# Designing a minibinder against a transposase DDE domain-containing protein

The target is a transposase DDE domain-containing protein from Aneurinibacillus migulanus.

Target sequence: MSSSSLPCKLDSPFHRIRILDSTVFQLPDSYAERYQGSGGSAHAAGMKIRLEYELKTGSFLQVDVGPGKNSDRLYGTQRTKTVEEKELCIRDLGYFSLGDFEEIEERGAFYVSRLKVNVRVYEKNGNMERFKDGKVKKQSLYKEIDIEAIMDRLELGEIIELPEVYLGRDKKLRTRLLIYKLTEEQTQKRLMVCTQQEKKKGITYKERTKFLKILITY

Starting binder: SDSEEYKQIREIIIKIAKMEDDDIDEEELIEKIKKYAKEKGGDKYQFNLLLILAMSRFMRPFLYLFLS

Here is the predicted structure of the unmutated complex.
């Protein structure tokens, strides 16, 4: 006799609340044959642990251990096929898939994720354009949202919700967008980390990465 | 009008958005995980898996808010 459930903050309307995430551990190179890593000499061997945890019952729905190179996207799609009505799926960027989010919604379930950095965000365009013959130019049906312009207008520590946005140039997946502009203290910490990573990796993060947290849910 | 599901999600994600690594007391989170694993029969396997999940910077706030 033992069953446990985690109380949600309030009475929960969800039948299950799923967390899906993975962690990669670097292994000594002697393990590379069995636990092939993602690449690079410093990462020749790696182990990936992929966990799907259910918060209400406190049970692991799935535990997977494998090579670090294994695709999280494919695994996420497999787990999406097990999602049932009235469940909440919480997923991070390694499991970001517009197709999977669409399927979660089609199954009568819900999701929360971070917005992947290169995914374009659109809104319906109230100023549709037309050809000379009067037909609507289909590419004018949506207008890309300038997230950086929103960032510039927000006060430090402010949250704004965009209740109807469309993700992806082709997919145009309808979702909700929540944008939080970091406080000054939070921003300083993030700038230190970003500066170090930009130098180490030879990349340049977008401004929104330095000043905003962006979540999607539907 | 918003569904009950969305109202709960909105409350959660507002809290999650405002949380940073410093806002989570590591010892308190570990104690929540220990208590929870003990309730499941003292299973070291469950405890270790939850610790691994808690390594995720994105998921730590969710565990912190939900484990109690």
């Amino acid at each position: 006799m033992s069953s446990s459930s985690l109380p949600c903050k309030l009475d929960s309307p969800f039948h299950r609340i799923r967390i899906l995430d993975s962690t990669v551990f670097q292994l000594p190179d002697s393990y590379a044959e069995r636990y092939q890593g993602s690449g690079g000499s410093a990462h020749a061997a790696g182990m990936k642990i992929r966990l799907e945890y259910e918060l209400k019952t406190g049970s692991f729905l799935q535990v997977d251990v494998g090579p670090g190179k294994n695709s999280d996207r494919l695994y996420g799609t497999q787990r999406t096929k097990t999602v049932e009505e009235k469940e909440l799926c919480i997923r991070d960027l390694g499991y970001f898939s517009l197709g999977d989010f669409e399927e979660i919604e089609e199954r009568g379930a819900f999701y929360v994720s971070r917005l992947k950095v290169n995914v374009r965000v659109y809104e319906k365009n109230g100023n549709m354009e037309r050809f000379k013959d009067g037909k609507v130019k289909k590419q004018s049906l949506y207008k890309e949202i300038d997230i950086e312009a929103i960032m510039d207008r927000l006060e430090l520590g402010e949250i704004i919700e965009l209740p109807e946005v469309y993700l992806g140039r082709d997919k145009k997946l309808r979702t909700r967008l929540l944008i939080y502009k970091l406080t000054e203290e939070q921003t300083q910490k993030r700038l230190m980390v970003c500066t170090q990573q930009e130098k180490k990796k030879g990349i340049t993060y977008k401004e929104r990465t330095k000043f905003l947290k962006i979540l999607i849910t539907y | 009008s918003d569904s009950e599901e969305y109202k709960q999600i909105r409350e959660i994600i507002i809290k999650i958005a405002k949380m940073e690594d410093d806002d989570i007391d590591e010892e308190e989170l570990i104690e929540k995980i220990k208590k929870y694993a003990k309730e499941k029969g003292g299973d070291k396997y469950q405890f270790n898996l939850l610790l691994i999940l808690a390594m995720s910077r994105f998921m730590r706030p969710f565990l912190y808010l939900f484990l109690s």

All structures and binding effects described here are computed rather than measured.

## 1. Tyr6Glu+Gln8Met

Binder Tyr6 hydrogen-bonds to target Glu161 and lies against Arg176, while binder Gln8 hydrogen-bonds to target Asp11 and Ser12. With both swaps in place, predicted binding stays about level. Glu6 makes no lasting contact, and Met8 rests on target Ser12, Pro13 and Phe14 without hydrogen bonding. These polar links appear dispensable here. The starting binder remains the best design so far.

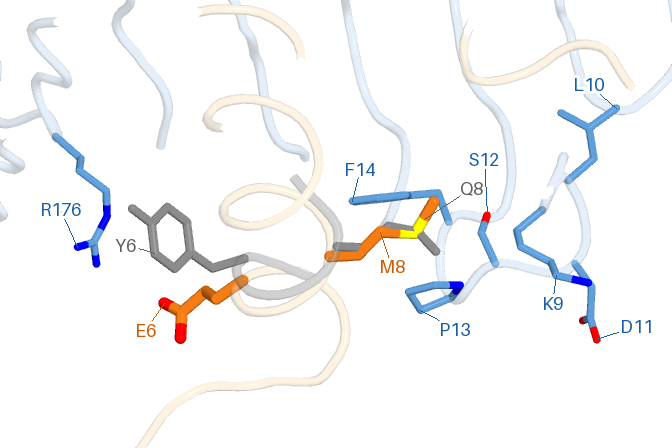
Gln8Met and Tyr6Glu near target Ser12, Pro13, Phe14 and Arg176, with old side chains gray, new ones orange and target residues blue. Only one of the repeated predictions is pictured each time, with dashes for its possible hydrogen bonds; the text goes by what most predictions agree on, which may be fewer bonds.

## 2. Glu5Asp+Ile13Glu+Gln46Glu

Binder Glu5 touches target Pro13, Phe14 and Phe110; Ile13 sits against target Val112, Leu178 and Leu215; Gln46 grazes target Gly58 and Phe60. Should the binder carry these swaps, its affinity is predicted to fall sharply. The binder shifts, Asp5 reaches only Pro13, and Glu46 makes no stable contact. Glu13 bonds to target Arg176 and Thr217 but abandons the hydrophobic patch, probably a poor trade. The mutant is dropped.

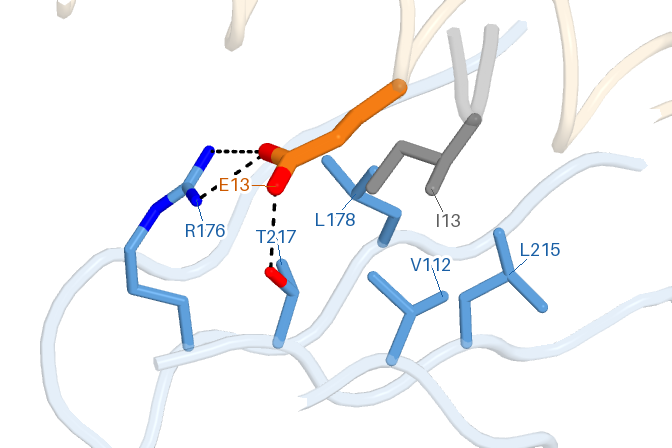
Ile13Glu with target Val112, Arg176, Leu178, Leu215 and Thr217.

## 3. Glu5Lys+Leu53Val+Leu67Phe

Binder Glu5 lies by target Pro13 and Phe14, Leu53 meets target Ile19 and Tyr53, and Leu67 has no regular partner. Swapping in these residues is expected to leave a weaker binder. Lys5 adds target Lys86 and Phe67 reaches target Cys8, but Val53 loses its contacts and the pose moves. Valine may be too short for this hydrophobic surface. None of the swaps is kept.

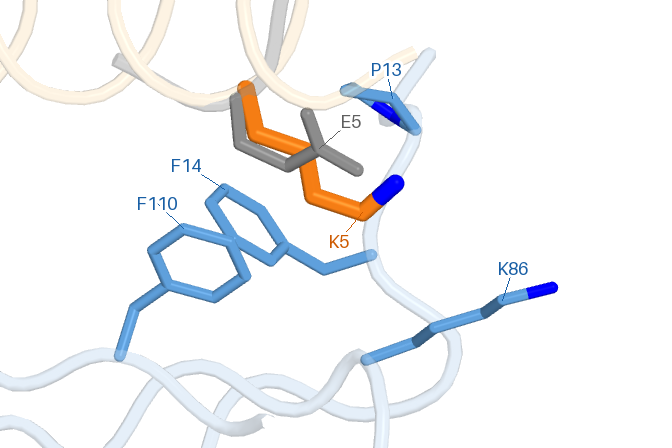
Glu5Lys with target Pro13, Phe14, Lys86 and Phe110.

## 4. Ile13His+Lys15Arg

Binder Ile13 covers target Val112, Leu178 and Leu215, whereas Lys15 has no consistent contact. With this pair in place, modelled binding falls. His13 retains Leu178 and Leu215 and adds target Ile216 and Thr217, but leaves Val112. Arg15 stays unengaged, so the likelier cause is a polar ring on an aliphatic patch. Both swaps are discarded.

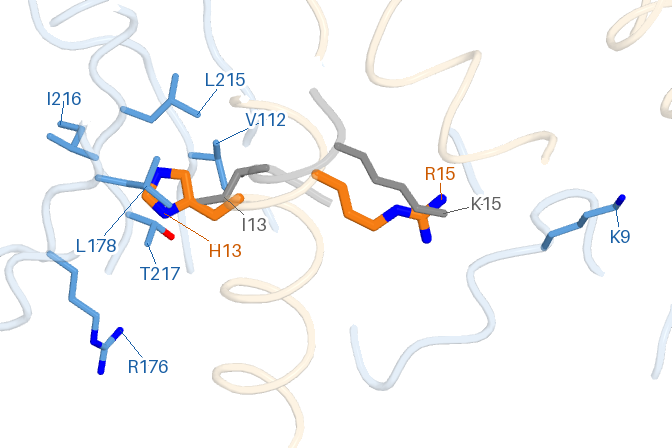
Ile13His and Lys15Arg, with target Val112, Leu178, Leu215 and Thr217.

## 5. Glu5Lys+Ile14Phe+Glu20Asp

Binder Glu5 touches target Pro13, Phe14 and Phe110, Ile14 touches target Ile159, and Glu20 forms a salt bridge with target Lys213. Should the binder carry all three swaps, its computed affinity will fall. Phe14 of the binder adds target Leu178, and Asp20 pairs with target Lys189 instead. Lys5 again approaches target Lys86. Like charges or the exchanged salt bridge could be responsible, and the mutant is set aside.

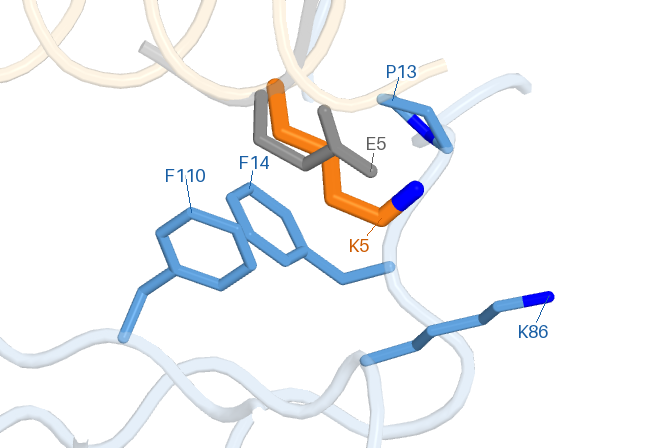
Glu5Lys beside target Pro13, Phe14, Lys86 and Phe110.

## 6. Glu39Gln+Leu50Phe

Binder Glu39 has no fixed partner, while Leu50 nestles against target Tyr53 and Phe60. These swaps are predicted to leave a weaker binder. Neither new residue holds a contact, and binder Tyr36 loses its hydrogen bond to the backbone of target Gly58. The larger ring may not fit where leucine does. Neither swap goes forward.

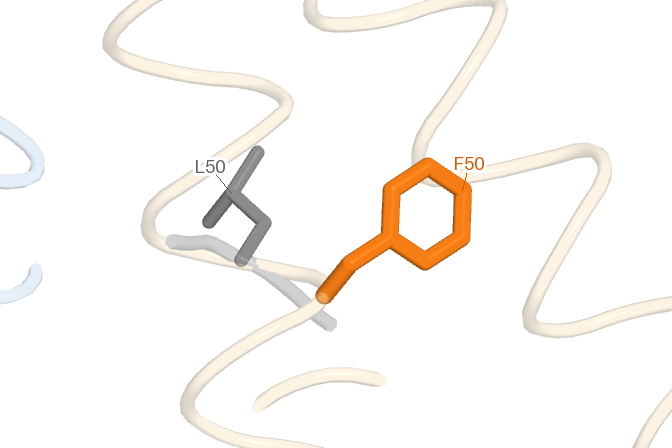
Leu50Phe, with the old binder laid onto the new pose and no target residue near enough to draw.

## 7. Lys40Gln+Gln46Trp

Binder Lys40 rests on target Gly58, and Gln46 brushes target Gly58 and Phe60. With these swaps in place, predicted binding falls. Trp46 settles against Phe60, but Gln40 disengages. The added aromatic contact may not compensate for losing lysine's long reach. The best design so far is unchanged.

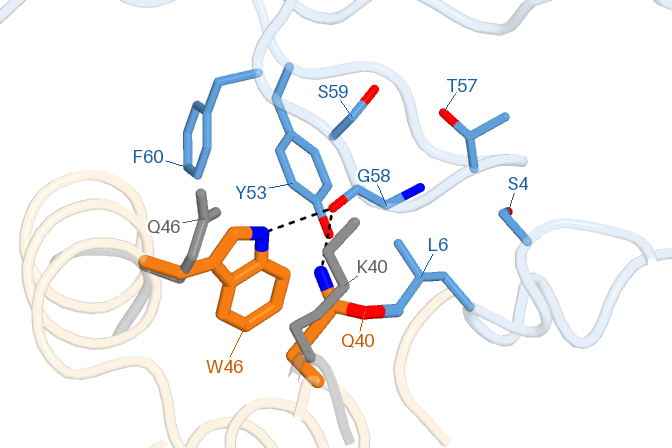
Gln46Trp and Lys40Gln near target Thr57, Gly58 and Phe60.

## 8. Glu4Gln+Ser68Thr

Binder Glu4 touches target Pro13, and the terminal Ser68 skims target Leu6 and Pro7. Should the binder carry this pair, its affinity is expected to hold roughly steady. Gln4 keeps Pro13, while Thr68 has no lasting contact. Both peripheral positions seem to tolerate conservative changes, but the swaps are not retained.

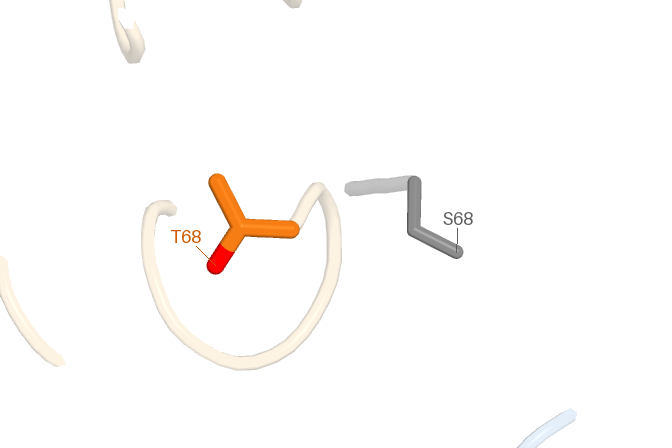
Ser68Thr, with the old binder superposed on the new pose and no target residue close enough to show.

## 9. Lys18Met+Ser56Lys+Leu67Trp

Binder Lys18 lies across target Ile159 and Tyr180, Ser56 hydrogen-bonds to target Asp21, and Leu67 is unengaged. Swapping in these three is predicted to leave a much weaker binder. Met18 loses Ile159, Trp67 reaches target Pro7, and Lys56 forms a salt bridge with Asp21. However, binder Ile52, Leu53 and Met55 all lose contacts, suggesting that the larger residue at 56 disturbs its neighbors. The mutant is dropped.

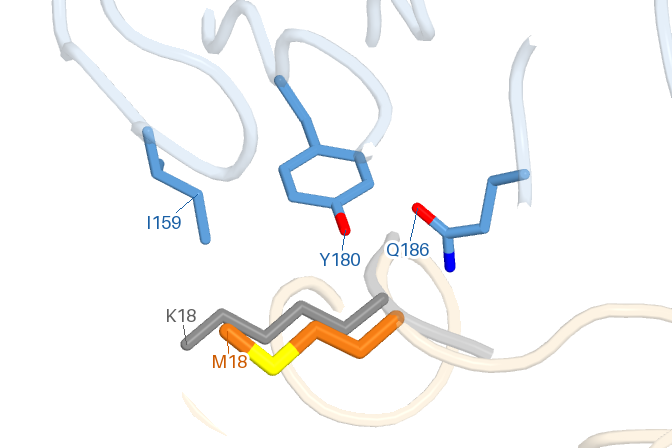
Lys18Met with target Ile159, Tyr180 and Gln186.

## 10. Tyr6Glu+Ala54Gly+Phe66Leu

Binder Tyr6 meets target Glu161 and Arg176, Ala54 has no regular partner, and Phe66 touches target Cys8, Ile17 and Leu55. With these swaps in place, computed binding falls. The pose shifts, Glu6 only grazes target Phe110, and Leu66 loses Ile17. Since Tyr6Glu is tolerated in mutant 1, suspicion falls on the other swaps; glycine, for instance, can loosen a helix. All three are left behind.

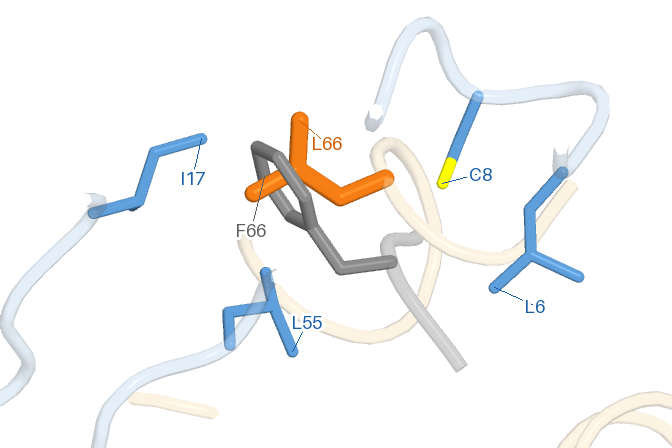
Phe66Leu with target Leu6, Cys8, Ile17 and Leu55.

## 11. Glu20Asp+Gln46Val+Leu53Arg

Binder Glu20 pairs with target Lys213, Gln46 skims target Phe60, and Leu53 contacts target Ile19 and Tyr53. Should the binder carry these swaps, its modelled affinity will fall steeply. Asp20 again switches to target Lys189, while Val46 and Arg53 hold no contacts. Arginine's charge probably suits the hydrophobic surface poorly. The mutant is not kept.

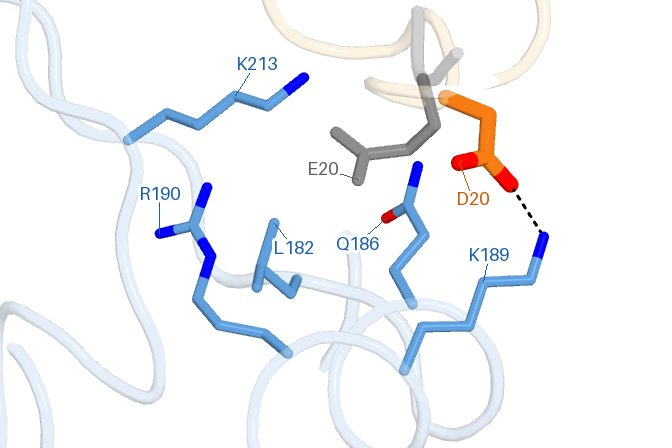
Glu20Asp with target Gln186, Lys189, Arg190 and Lys213.

## 12. Gly42Leu+Ile52Leu

Binder Gly42, in a loop, has no stable contact, and Ile52 touches target Phe25 and Leu51. This pair is predicted to leave a stronger binder. Leu42 only brushes target Tyr53 and Gly58, and Leu52 lightly meets target Thr23, Phe25 and Ile49, which hardly explains the gain. The benefit may be indirect, as binder Tyr36 and Lys40 now hydrogen-bond to the backbone of target Leu55 and Lys56, respectively. This mutant becomes the best design so far.

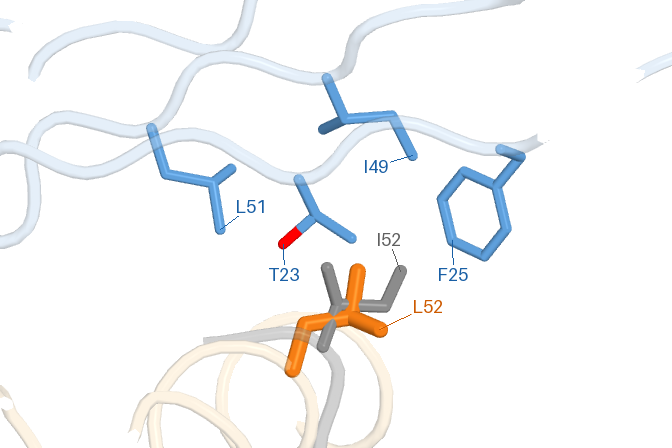
Ile52Leu with target Thr23, Phe25, Ile49 and Leu51.

## 13. Ala17Ile+Met59Ile+Phe66Leu

Binder Ala17 touches target Tyr180 and bonds through its backbone to Lys213. Met59 contacts target Ile19, Asp21, Ile90 and Arg91, and Phe66 now meets target Leu10, Ile17, Leu55 and Ile90. With these swaps added, predicted binding rises. Binder Ile17 keeps the backbone bond and spreads across target Ile159, Leu178, Tyr180 and Leu215, plausibly filling space that alanine leaves empty. Ile59 retains only Ile19 and Asp21, while Leu66 gains a backbone hydrogen bond to target Lys9. Phe66Leu also appears in mutant 10, so its own effect is unclear. All three join the best design so far.

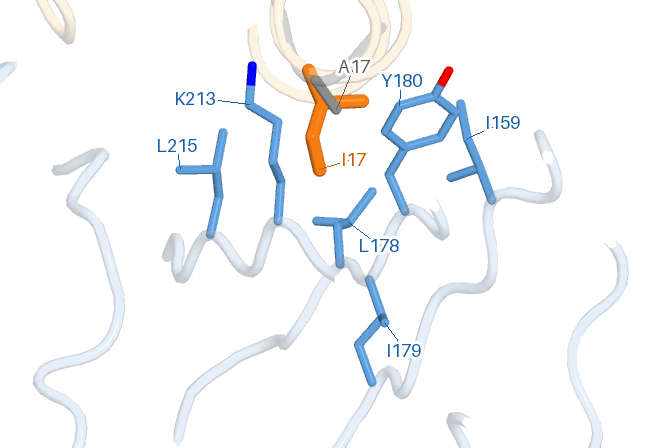
Ala17Ile with target Ile159, Leu178, Tyr180, Lys213 and Leu215.

## 14. Lys40Asn+Ser56Leu

Binder Lys40 hydrogen-bonds to the backbone of target Lys56 and lies along Thr57 and Gly58; binder Ser56 hydrogen-bonds to target Asp21. Should the binder carry both swaps, its affinity is expected to fall markedly. Asn40 loses its contacts, and Leu56 presses on target Asp21, Ser22 and Thr23 without the hydrogen bond. As in mutants 7 and 9, shortening residue 40 or enlarging residue 56 may be costly. Both swaps are discarded.

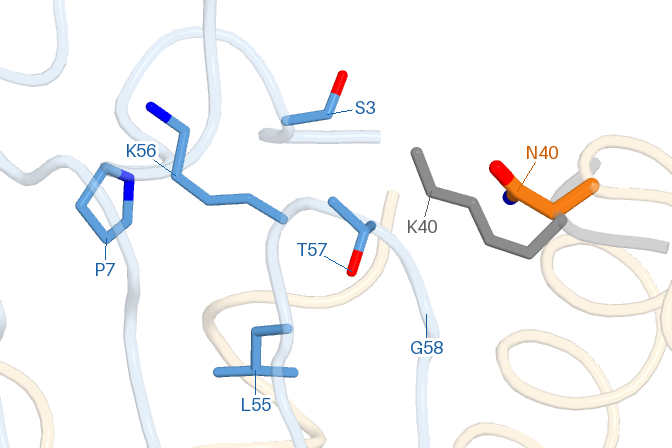
Lys40Asn with target Leu55, Lys56, Thr57 and Gly58.

## 15. Arg10Glu+Ile17Leu+Leu49Lys

Binder Arg10 grazes target Glu161, Ile17 covers the patch around target Leu178, and Leu49 contacts target Leu51, Phe60 and Val63. These swaps are predicted to leave a far weaker binder. Glu10 disengages, Leu17 loses Leu178 and the backbone bond to target Lys213, and Lys49 keeps only Phe60. Poorer hydrophobic packing and an acid near Glu161 may both contribute. The mutant is dropped.

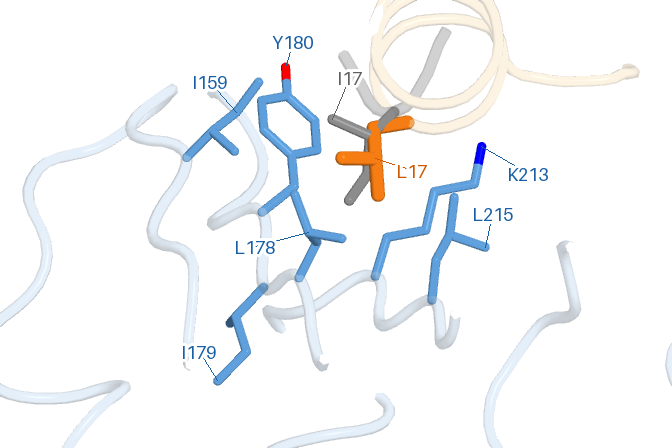
Ile17Leu with target Ile159, Leu178, Tyr180, Lys213 and Leu215.

## 16. Gln8Arg+Phe58Leu+Leu65Lys

Binder Gln8 touches target Pro13, Phe58 spans target Ile90, Arg91, Asp92, Ser113 and Arg114, and Leu65 brushes target Lys9. With these swaps in place, modelled binding falls sharply. Arg8 hydrogen-bonds to the backbone of target Asp11, and Lys65 has no lasting contact. Leu58 trades Ser113 and Arg114 for target Ile19 and Asp21 as the pose shifts, suggesting that the aromatic ring helps position the binder. None is kept.

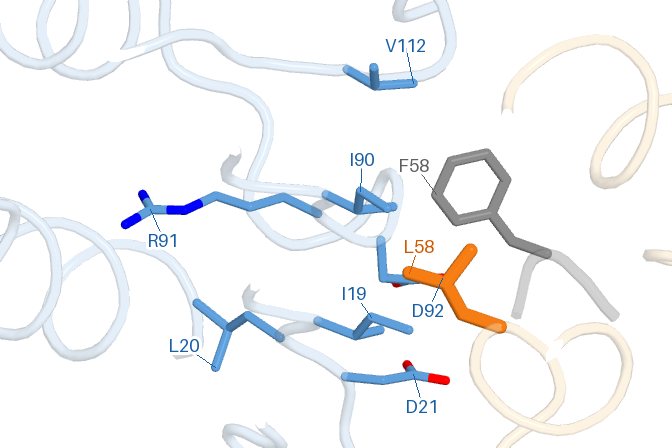
Phe58Leu with target Ile19, Asp21, Ile90, Arg91 and Asp92.

## What this target wants from a binder

The best design overall is mutant 13, carrying Ala17Ile+Gly42Leu+Ile52Leu+Met59Ile+Phe66Leu. It is predicted to bind far better than the start, with a confidently modelled interface.

Final binder: SDSEEYKQIREIIIKIIKMEDDDIDEEELIEKIKKYAKEKGLDKYQFNLLLLLAMSRFIRPFLYLLLS

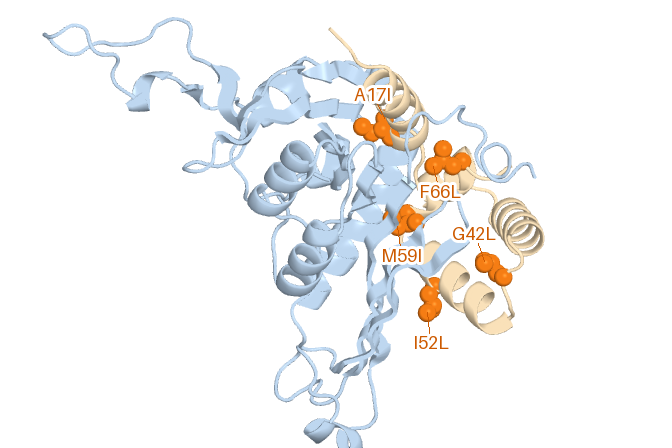
The final complex, with the target pale blue, the binder pale orange and side chains that differ from the start as orange spheres.

Every mutant combines swaps, so lessons about single positions are inferences. The predictions favor branched aliphatic residues on the binder's first helix: Ile9 against target Phe14, Leu88 and Phe110, and Ile13 and Ile17 around target Leu178 and Leu215. They also favor binder Leu49, Leu50 and Leu53 on the surface formed by target Leu51, Tyr53 and Phe60, and aromatic Phe58 beside target Arg91 and Arg114.

Among polar residues, the predictions favor a small hydrogen-bonding Ser56 facing target Asp21, a long Lys40 reaching the backbone of target Lys56, and Glu20 pairing with target Arg190 and Lys213. Binder positions 4, 6, 8 and 68 appear more forgiving. The swaps to avoid are those that put charge or polarity on the hydrophobic patches, enlarge binder residue 56 or shorten residue 40, even when they bring a new salt bridge.